# Designing a nanobody against a Sphingorhabdus L7/L12 domain protein

The target is a ribosomal protein L7/L12 C-terminal domain-containing protein from Sphingorhabdus. The site is a mostly helical surface where leucines and a tyrosine lie among charged side chains.

Target sequence: MTGDGEFDWLSFALGLFAGVVLSWILNRRRKLQIEPVQPIEPRELHGDLKALVLLYRADGRKIEAIKLVREQLDCDLRTAKYLVEHVR

Starting nanobody (VHH): QVQLVESGGGLVQAGGSLRLSCAASGFHFNIGAMNWFRRAPGKEREFVAAIMISTGKIFYTDSVQGRFTISRDHAKNTVSLQMNSLRPEDTAVYYCAATAIPAYGLSLYWGQGTRVTVSA

Here is the predicted structure of the unmutated complex.
């Protein structure tokens, strides 16, 4: 008792859907591969990052120091600006 | 691929000299600063010296002032650290670090380090 003779819309649709889903999964894997390696730091800079921030500020490059903090700590702009402005 | 390669480490007697070099390659954007850091056994990594590429401004930590000289090689993206009057407390792994300015941020890159041992 095998039904046949109709075009197989279900198989065709599943094939297209599977292709789209696979493409999305591969895209998501690229986007999800990187997690921040650093945890959220306390409310002050220390270590290597502190030294680099002080260097950039002394050279008159506060905006670059803020960008560095944002990238290294994965924090928002307001937090990064606060940290750069209050480093001693 | 972005790479920082340190060279010139080794074993030297106190009072001697070594010259470290750091070659930067694979950068498609401007390097803002080249830096030297070091980590002595059992201690946290610490800043040693830096040169700001656009201005040529140079910074040293107090303990190396007058003994170490950072310079930029005439071939761009190469930085050297001349270390004179070496002391046993200068024993450390020395790391080159570069801050680079991509279109949308500022990235920090590290080399693998080169070991410097100063014997009494």
């Amino acid at each position: 008792m095998t039904g046949d003779g109709e075009f197989d819309w279900l198989s065709f649709a599943l094939g297209l859907f599977a292709g789209v889903v696979l493409s999305w999964i591969l895209n998501r894997r690229r986007k999800l591969q990187i997690e921040p390696v650093q945890p959220i730091e306390p409310r002050e800079l220390h270590g290597d990052l502190k030294a680099l921030v002080l260097l950039y500020r002394a050279d008159g490059r506060k905006i670059e120091a803020i960008k560095l903090v944002r990238e290294q700590l994965d924090c928002d702009l307001r937090t990064a600006k606060y940290l750069v402005e209050h480093v001693r | 691929q972005v790479q920082l390669v340190e060279s010139g480490g080794g074993l030297v007697q106190a009072g001697g000299s070594l010259r470290l070099s750091c070659a930067a390659s694979g950068f498609h954007f401007n390097i803002g600063a080249m830096n030297w850091f070091r980590r002595a056994p059992g201690k946290e990594r610490e800043f040693v010296a830096a040169i700001m590429i656009s201005t040529g401004k140079i910074f040293y930590t107090d303990s190396v002032q007058g003994r170490f000289t950072i310079s930029r090689d005439h071939a761009k993206n190469t930085v050297s650290l001349q270390m004179n009057s070496l002391r046993p407390e200068d024993t450390a792994v020395y790391y080159c670090a570069a801050t680079a300015i991509p279109a949308y941020g500022l990235s920090l890159y590290w080399g693998q380090g080169t070991r410097v041992t100063v014997s009494a």

All structures and outcomes here are computed rather than measured, with each effect judged by comparing predicted interfaces. Numbering is sequential along each chain and follows no antibody scheme. Target residues are always labelled as such, and all others belong to the binder. Each variant is built on the current lead, initially the starting nanobody, and compared with it.

## CDR2 and CDR3 on the target helices

F59S/T99S is predicted to impair binding. In the lead, Phe59 of CDR2 rests against target Leu55 and Ala58, while Thr99 of CDR3 touches target Leu52 and Tyr56 and hydrogen-bonds to the tyrosine. The variant cannot be placed reliably. Losing a ring and a methyl group probably costs nonpolar contact, though the two effects cannot be separated.

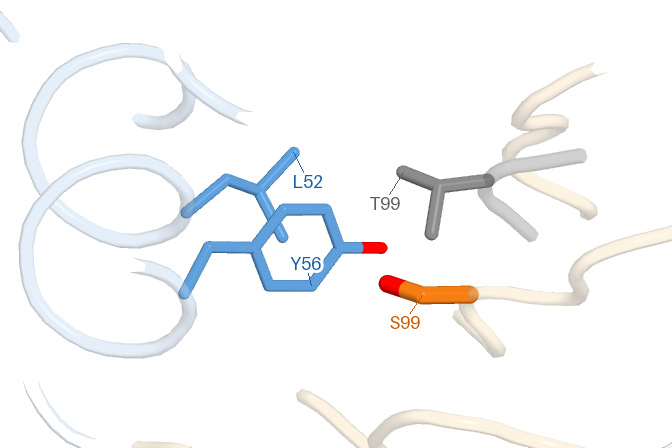
T99S beside target Leu52 and Tyr56, with the old side chain gray, the new one orange and target residues blue. The close-ups each come from a single predicted structure, whose polar contacts are dashed; the text goes by what most predictions agree on, which may be fewer bonds.

With L108F, the modelled interaction gets weaker. Leu108 in CDR3 fits against target Leu52 and Gln72, and the variant has no dependable pose. Phenylalanine is also hydrophobic, so the likely problem is the size or shape of its rigid ring.

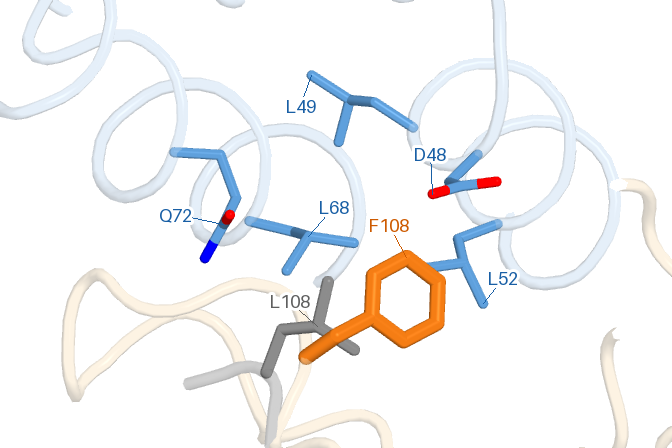
L108F overlaid on the lead's pose, near target Leu52, Leu68 and Gln72.

The CDR3 variant G105L/L106I/S107G also weakens the modelled interaction. Gly105 has no steady partner, but Leu106 contacts target Tyr56, Glu64 and Leu68, and Ser107 hydrogen-bonds to target Glu71 through both backbone and side chain. The new pose is uncertain. The lost hydroxyl could matter, as could a change in loop shape from relocating a glycine.

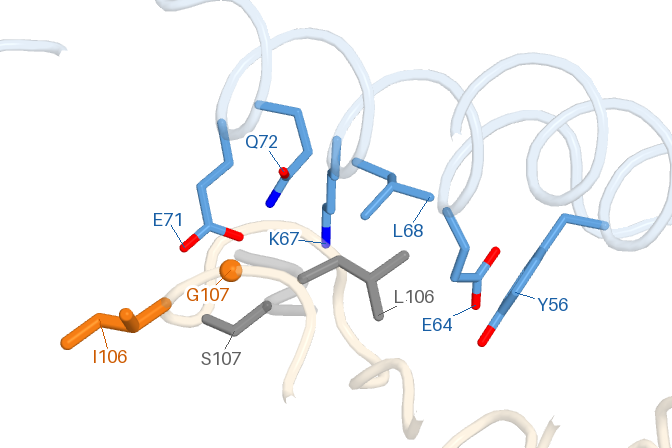
L106I/S107G overlaid on the lead's pose, near target Tyr56, Glu64, Leu68 and Glu71.

S54W/T55H/F59V is predicted to impair binding severely. In CDR2, Ser54 and Thr55 hydrogen-bond to target Arg61 and Asp59, respectively. No convincing complex emerges. Two bulky rings may crowd that polar edge, while valine probably covers less of target Leu55 and Ala58 than Phe59 does.

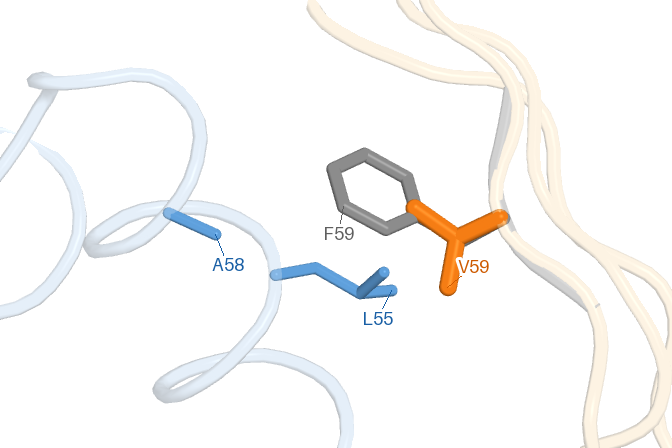
F59V overlaid on the lead's pose, beside target Leu55 and Ala58.

The modelled interaction gets weaker with M52G alone. Met52 in CDR2 lies against target Tyr56 and Asp59. The variant's placement is unresolved, but removing the side chain plausibly leaves a gap and loosens the loop.

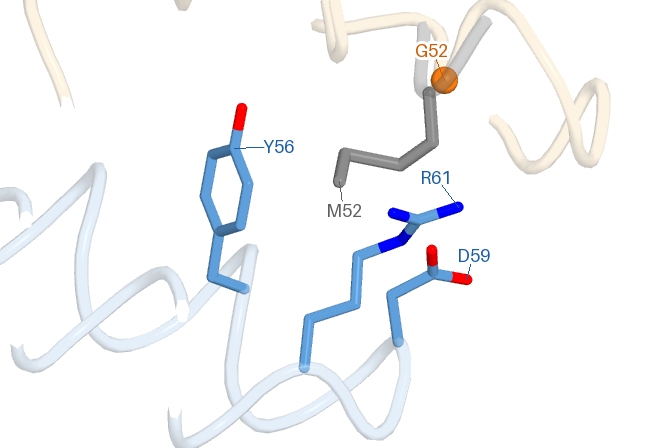
M52G overlaid on the lead's pose, near target Tyr56, Asp59 and Arg61.

T55S is predicted to improve binding and becomes the current lead. Serine keeps the hydrogen bond to target Asp59 while giving up threonine's packing against it. This suggests that the hydroxyl is the useful part, and that the extra methyl suits the space beside a carboxylate poorly.

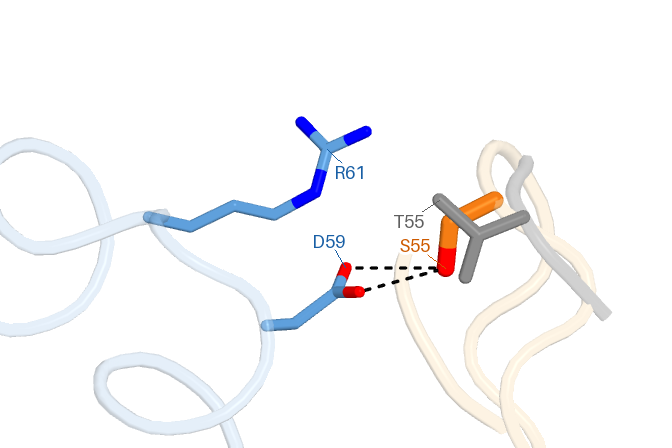
T55S beside target Asp59 and Arg61.

A33G/S107L/L108R makes the modelled interaction much weaker. Ala33 in CDR1 contacts target Tyr56, whereas Ser107 now only grazes target Glu71 and Gln72. There is no reliable pose to inspect. Swapping Leu108 for a charged residue beside target Leu52 is one plausible cost, and losing alanine's methyl is another.

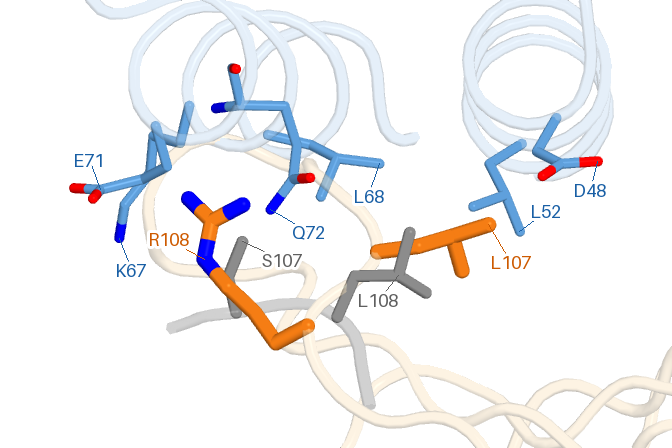
S107L/L108R overlaid on the lead's pose, near target Leu52, Leu68, Glu71 and Gln72.

Predicted binding also falls sharply with M52F/I53S/S107A. Of the original residues, only Met52 makes substantial contact, with target Tyr56 and Asp59. Ile53 has no steady target partner, although it might support the shape of CDR2. The variant cannot be positioned with confidence, and the contacts do not identify a cause.

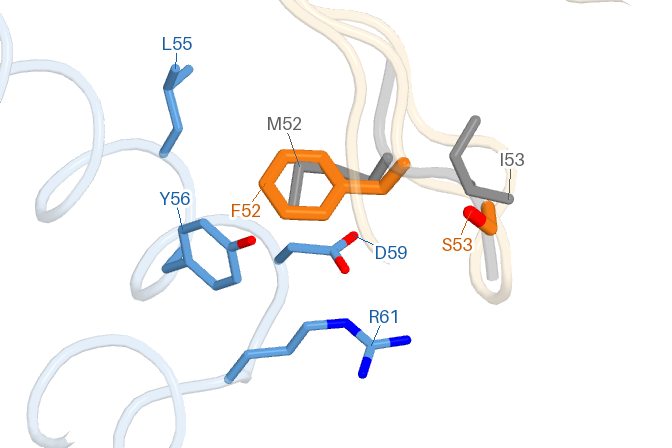
M52F/I53S with target Leu55, Tyr56, Asp59 and Arg61.

## The loops along the charged rim

With F29S/P102R, the modelled interaction gets stronger, and both replacements are carried forward. Position 29 in CDR1 has no steady target contact before or after. Arg102 in CDR3 just reaches target Lys67 and Glu71, while Thr99 loses its contact with target Leu52. These small changes do not explain the gain.

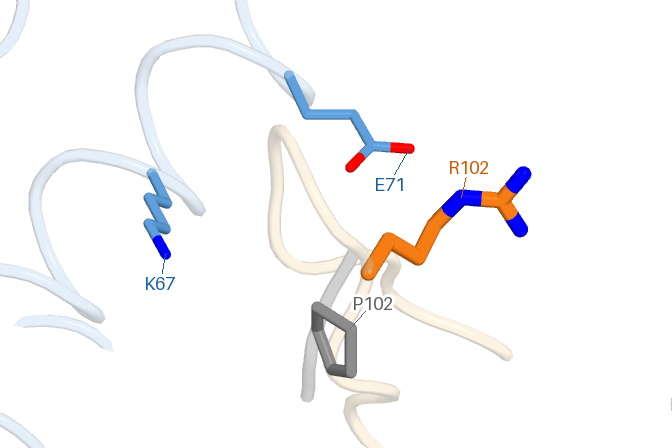
P102R near target Lys67 and Glu71.

M52F/G105L/L106I is predicted to impair binding. Phe52 keeps methionine's partners and adds target Leu55 and Arg61, and Leu105 settles against target Glu71. However, Ile106 lacks leucine's contact with target Tyr56 and its backbone hydrogen bond to target Glu71. Ala33 also loses its packing with that tyrosine, and Lys57 in CDR2 loses a salt bridge to target Asp59. The losses apparently outweigh the added packing in this setting.

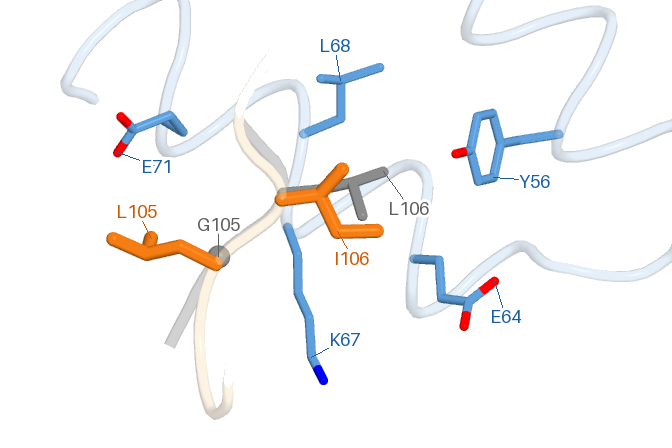
G105L/L106I with target Tyr56, Glu64, Lys67, Leu68 and Glu71.

G32E/A33S/L106I strengthens the modelled interaction and becomes the current lead. Where Gly32 only brushes target Tyr56, Glu32 forms a salt bridge with target Arg61, despite lying near the like-charged target Glu64. Thr99 regains target Leu52, and Tyr104 gains a backbone hydrogen bond with target Arg70. In exchange, positions 33 and 106 stop packing against target Tyr56, and positions 106 and 107 lose backbone hydrogen bonds to target Glu71. The new charge pair may tip the balance, but no variant isolates it.

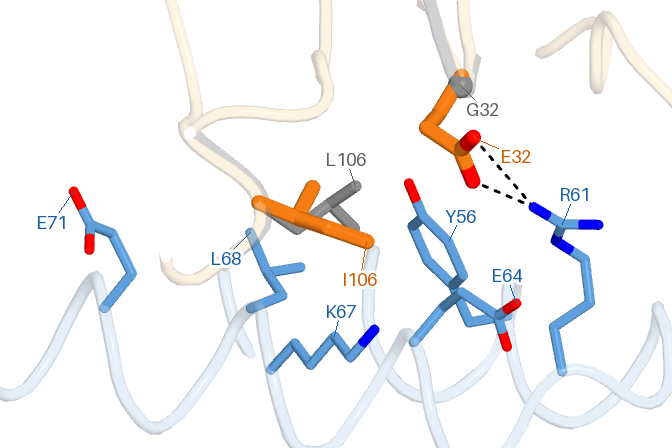
G32E/L106I with target Tyr56, Arg61, Glu64, Lys67 and Leu68.

S54A/K57N leaves predicted binding about the same, so the lead stays. Position 54 only skims target Arg61 with either side chain. Asn57 trades lysine's salt bridge to target Asp59 for a hydrogen bond. Elsewhere, Glu32 loses its salt bridge and framework Arg45 stops packing against target Asp48. Neither lost salt bridge therefore appears indispensable.

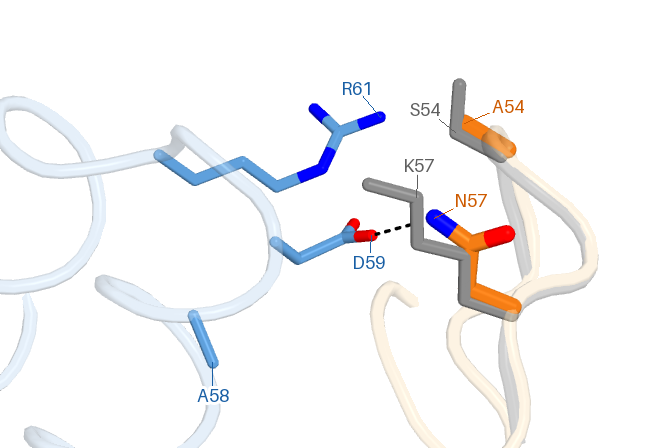
S54A/K57N beside target Ala58, Asp59 and Arg61.

The modelled interaction gets far weaker with E32R/K57I/L108N. Arg32 pairs with target Glu64 and lies against target Tyr56, but is also near the positive target Arg61. Ile57 cannot form lysine's salt bridge, and Asn108 loses target Gln72 while setting a polar amide against target Leu52. Ser33 gains packing and a hydrogen bond with target Tyr56, yet Thr99 loses its own bond to that residue and its contact with target Leu52. The Tyr104 backbone bond also goes. Any of the three replacements could contribute to the drop.

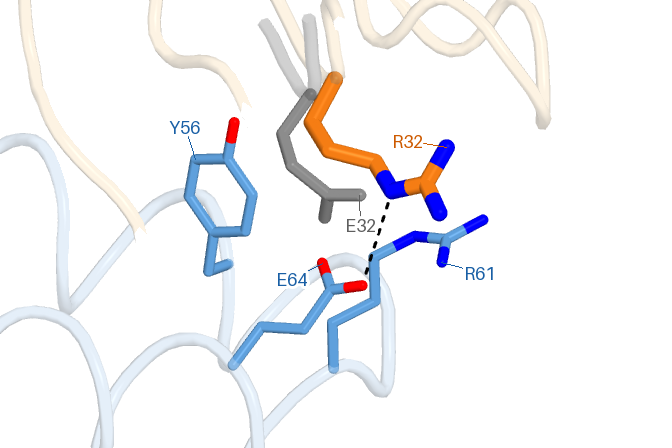
E32R with target Tyr56, Arg61 and Glu64.

## The hydrophobic patch and its polar border

S55I/L108M is predicted to impair binding greatly. Isoleucine has no hydroxyl to continue Ser55's hydrogen bond to target Asp59. Methionine is longer and more flexible than Leu108 and may fit less well against target Leu52 and Gln72. Both explanations are tentative, since the variant has no trustworthy pose.

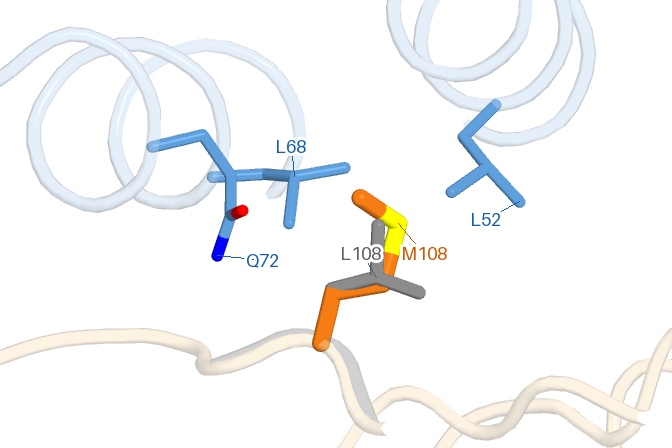
L108M beside target Leu52, Leu68 and Gln72.

M52R/K57N/I106D likewise makes the modelled interaction much weaker. Met52 and Ile106 both provide nonpolar packing, and both become charged. The resulting placement is uncertain, but Asp106 would face target Leu68 and the negative target Glu64, a likely mismatch despite target Lys67 nearby. K57N is a less likely cause, given that it is tolerated alongside S54A.

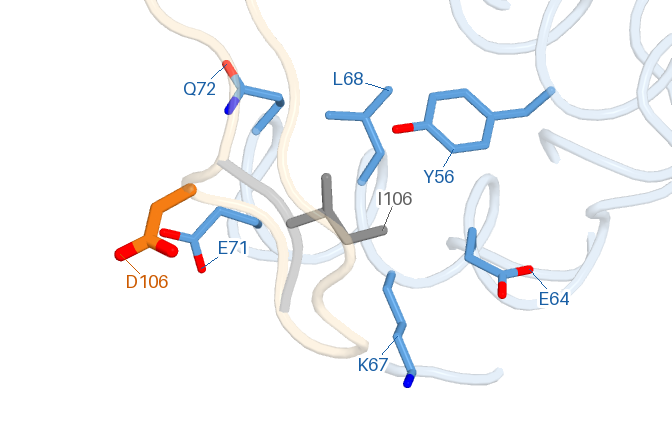
I106D overlaid on the lead's pose, near target Glu64, Lys67 and Leu68.

M52F/K57N/G105L is predicted to improve binding and gives the new lead. Phe52 spreads over target Leu55, Tyr56, Asp59 and Arg61, and Asn57 hydrogen-bonds to target Asp59 in place of the salt bridge. Leu105 lies along target Lys67, Arg70 and Glu71, where glycine makes hardly any contact. Such charged residues have carbon stems that can accommodate a hydrophobic neighbour. Glu32 exchanges its salt bridge for packing and a hydrogen bond with target Tyr56, while Phe47 loses target Ala51 and Thr99 loses target Leu52.

This lead contains all of M52F/G105L/L106I, the set that weakens the modelled interaction in an earlier background. The difference is the presence of Glu32, Ser33 and Asn57, so the value of the added packing seems to depend on its neighbours.

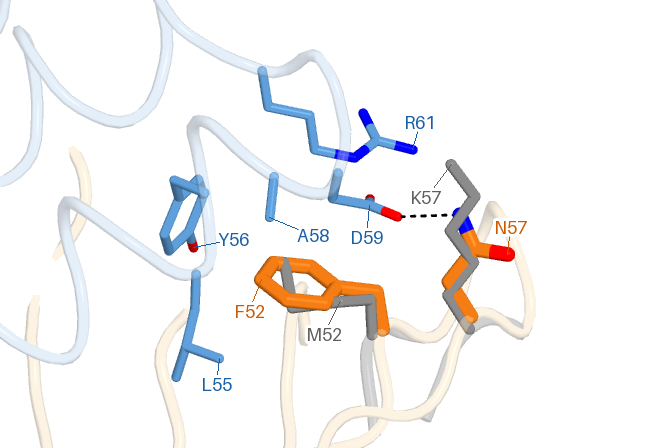
M52F/K57N with target Leu55, Tyr56, Asp59 and Arg61.

With S54A alone, the modelled interaction is essentially unchanged, and the lead is kept. Serine and alanine both make only glancing contact with target Arg61, so the hydroxyl appears to contribute little in this design.

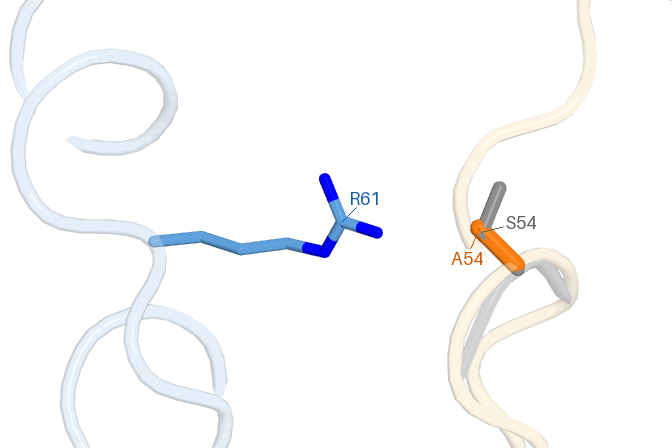
S54A beside target Arg61.

S54N also makes no appreciable difference to predicted binding and is not carried forward. The longer amide still only brushes target Arg61, consistent with a peripheral position that accepts modest changes.

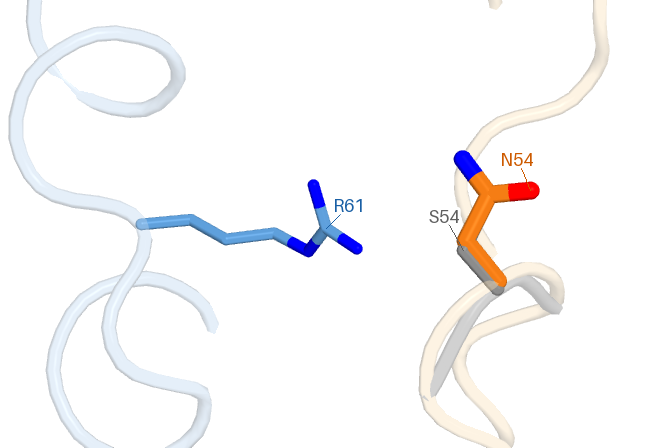
S54N beside target Arg61.

S55N/S107K/L108F is predicted to impair binding severely. It alters Ser55, which hydrogen-bonds to target Asp59, Ser107, which scarcely reaches target Glu71, and Leu108, which sits against target Leu52 and Gln72. No reliable complex is obtained. L108F is a reasonable suspect because it is unfavorable alone, though the other replacements may add to the loss.

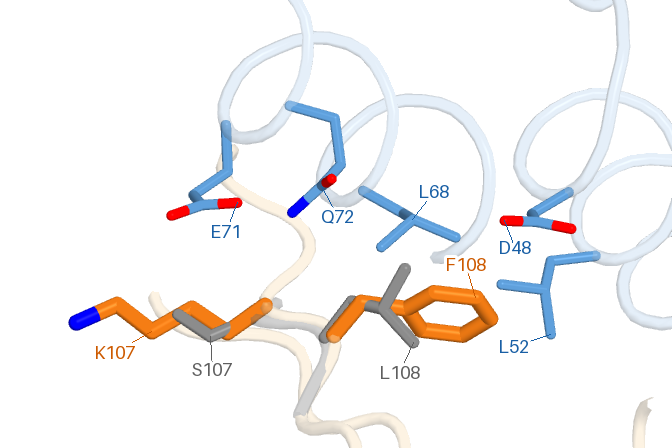
S107K/L108F overlaid on the lead's pose, near target Leu52, Leu68, Glu71 and Gln72.

## What the target wants across the interface

The best design overall is the lead produced by M52F/K57N/G105L. Relative to the start it carries F29S/G32E/A33S/M52F/T55S/K57N/P102R/G105L/L106I. Its modelled interaction is far stronger, and its interface is predicted with confidence.

Final sequence: QVQLVESGGGLVQAGGSLRLSCAASGFHSNIESMNWFRRAPGKEREFVAAIFISSGNIFYTDSVQGRFTISRDHAKNTVSLQMNSLRPEDTAVYYCAATAIRAYLISLYWGQGTRVTVSA

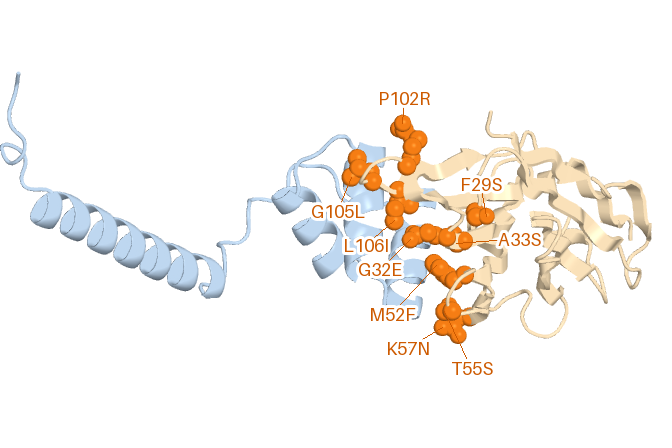
The whole final complex, with the target pale blue, the binder pale orange and side chains that differ from the start shown as orange spheres.

The predictions favor hydrophobic cover over target Leu52 and Leu55. Phe37 and Leu108 serve the first, and Phe47, Ala50, Phe52 and Phe59 the second. Beside them, target Asp48 forms a salt bridge with Arg45 and touches Trp110. The framework residues and Ala50 are never varied, so their importance is inferred from contacts alone.

Around target Tyr56, the favored design places a large nonpolar side chain at position 52 and hydrogen-bonding partners at 32 and 99. Target Asp59 is suited by donors, with a small serine at 55 and asparagine or lysine at 57. Aliphatic residues at 105 and 106 cover the helix from target Glu64 to Glu71, although they and Phe52 are favored only in combination with other replacements. Position 54 accepts serine, alanine or asparagine.

The predictions argue against removing the side chain at 52 or putting phenylalanine at 108. Indeed, every variant that replaces Leu108 fares worse. On the less direct evidence of combined replacements, they also disfavor shrinking Phe59, adding charge at 52 or 106, and putting larger residues at 55.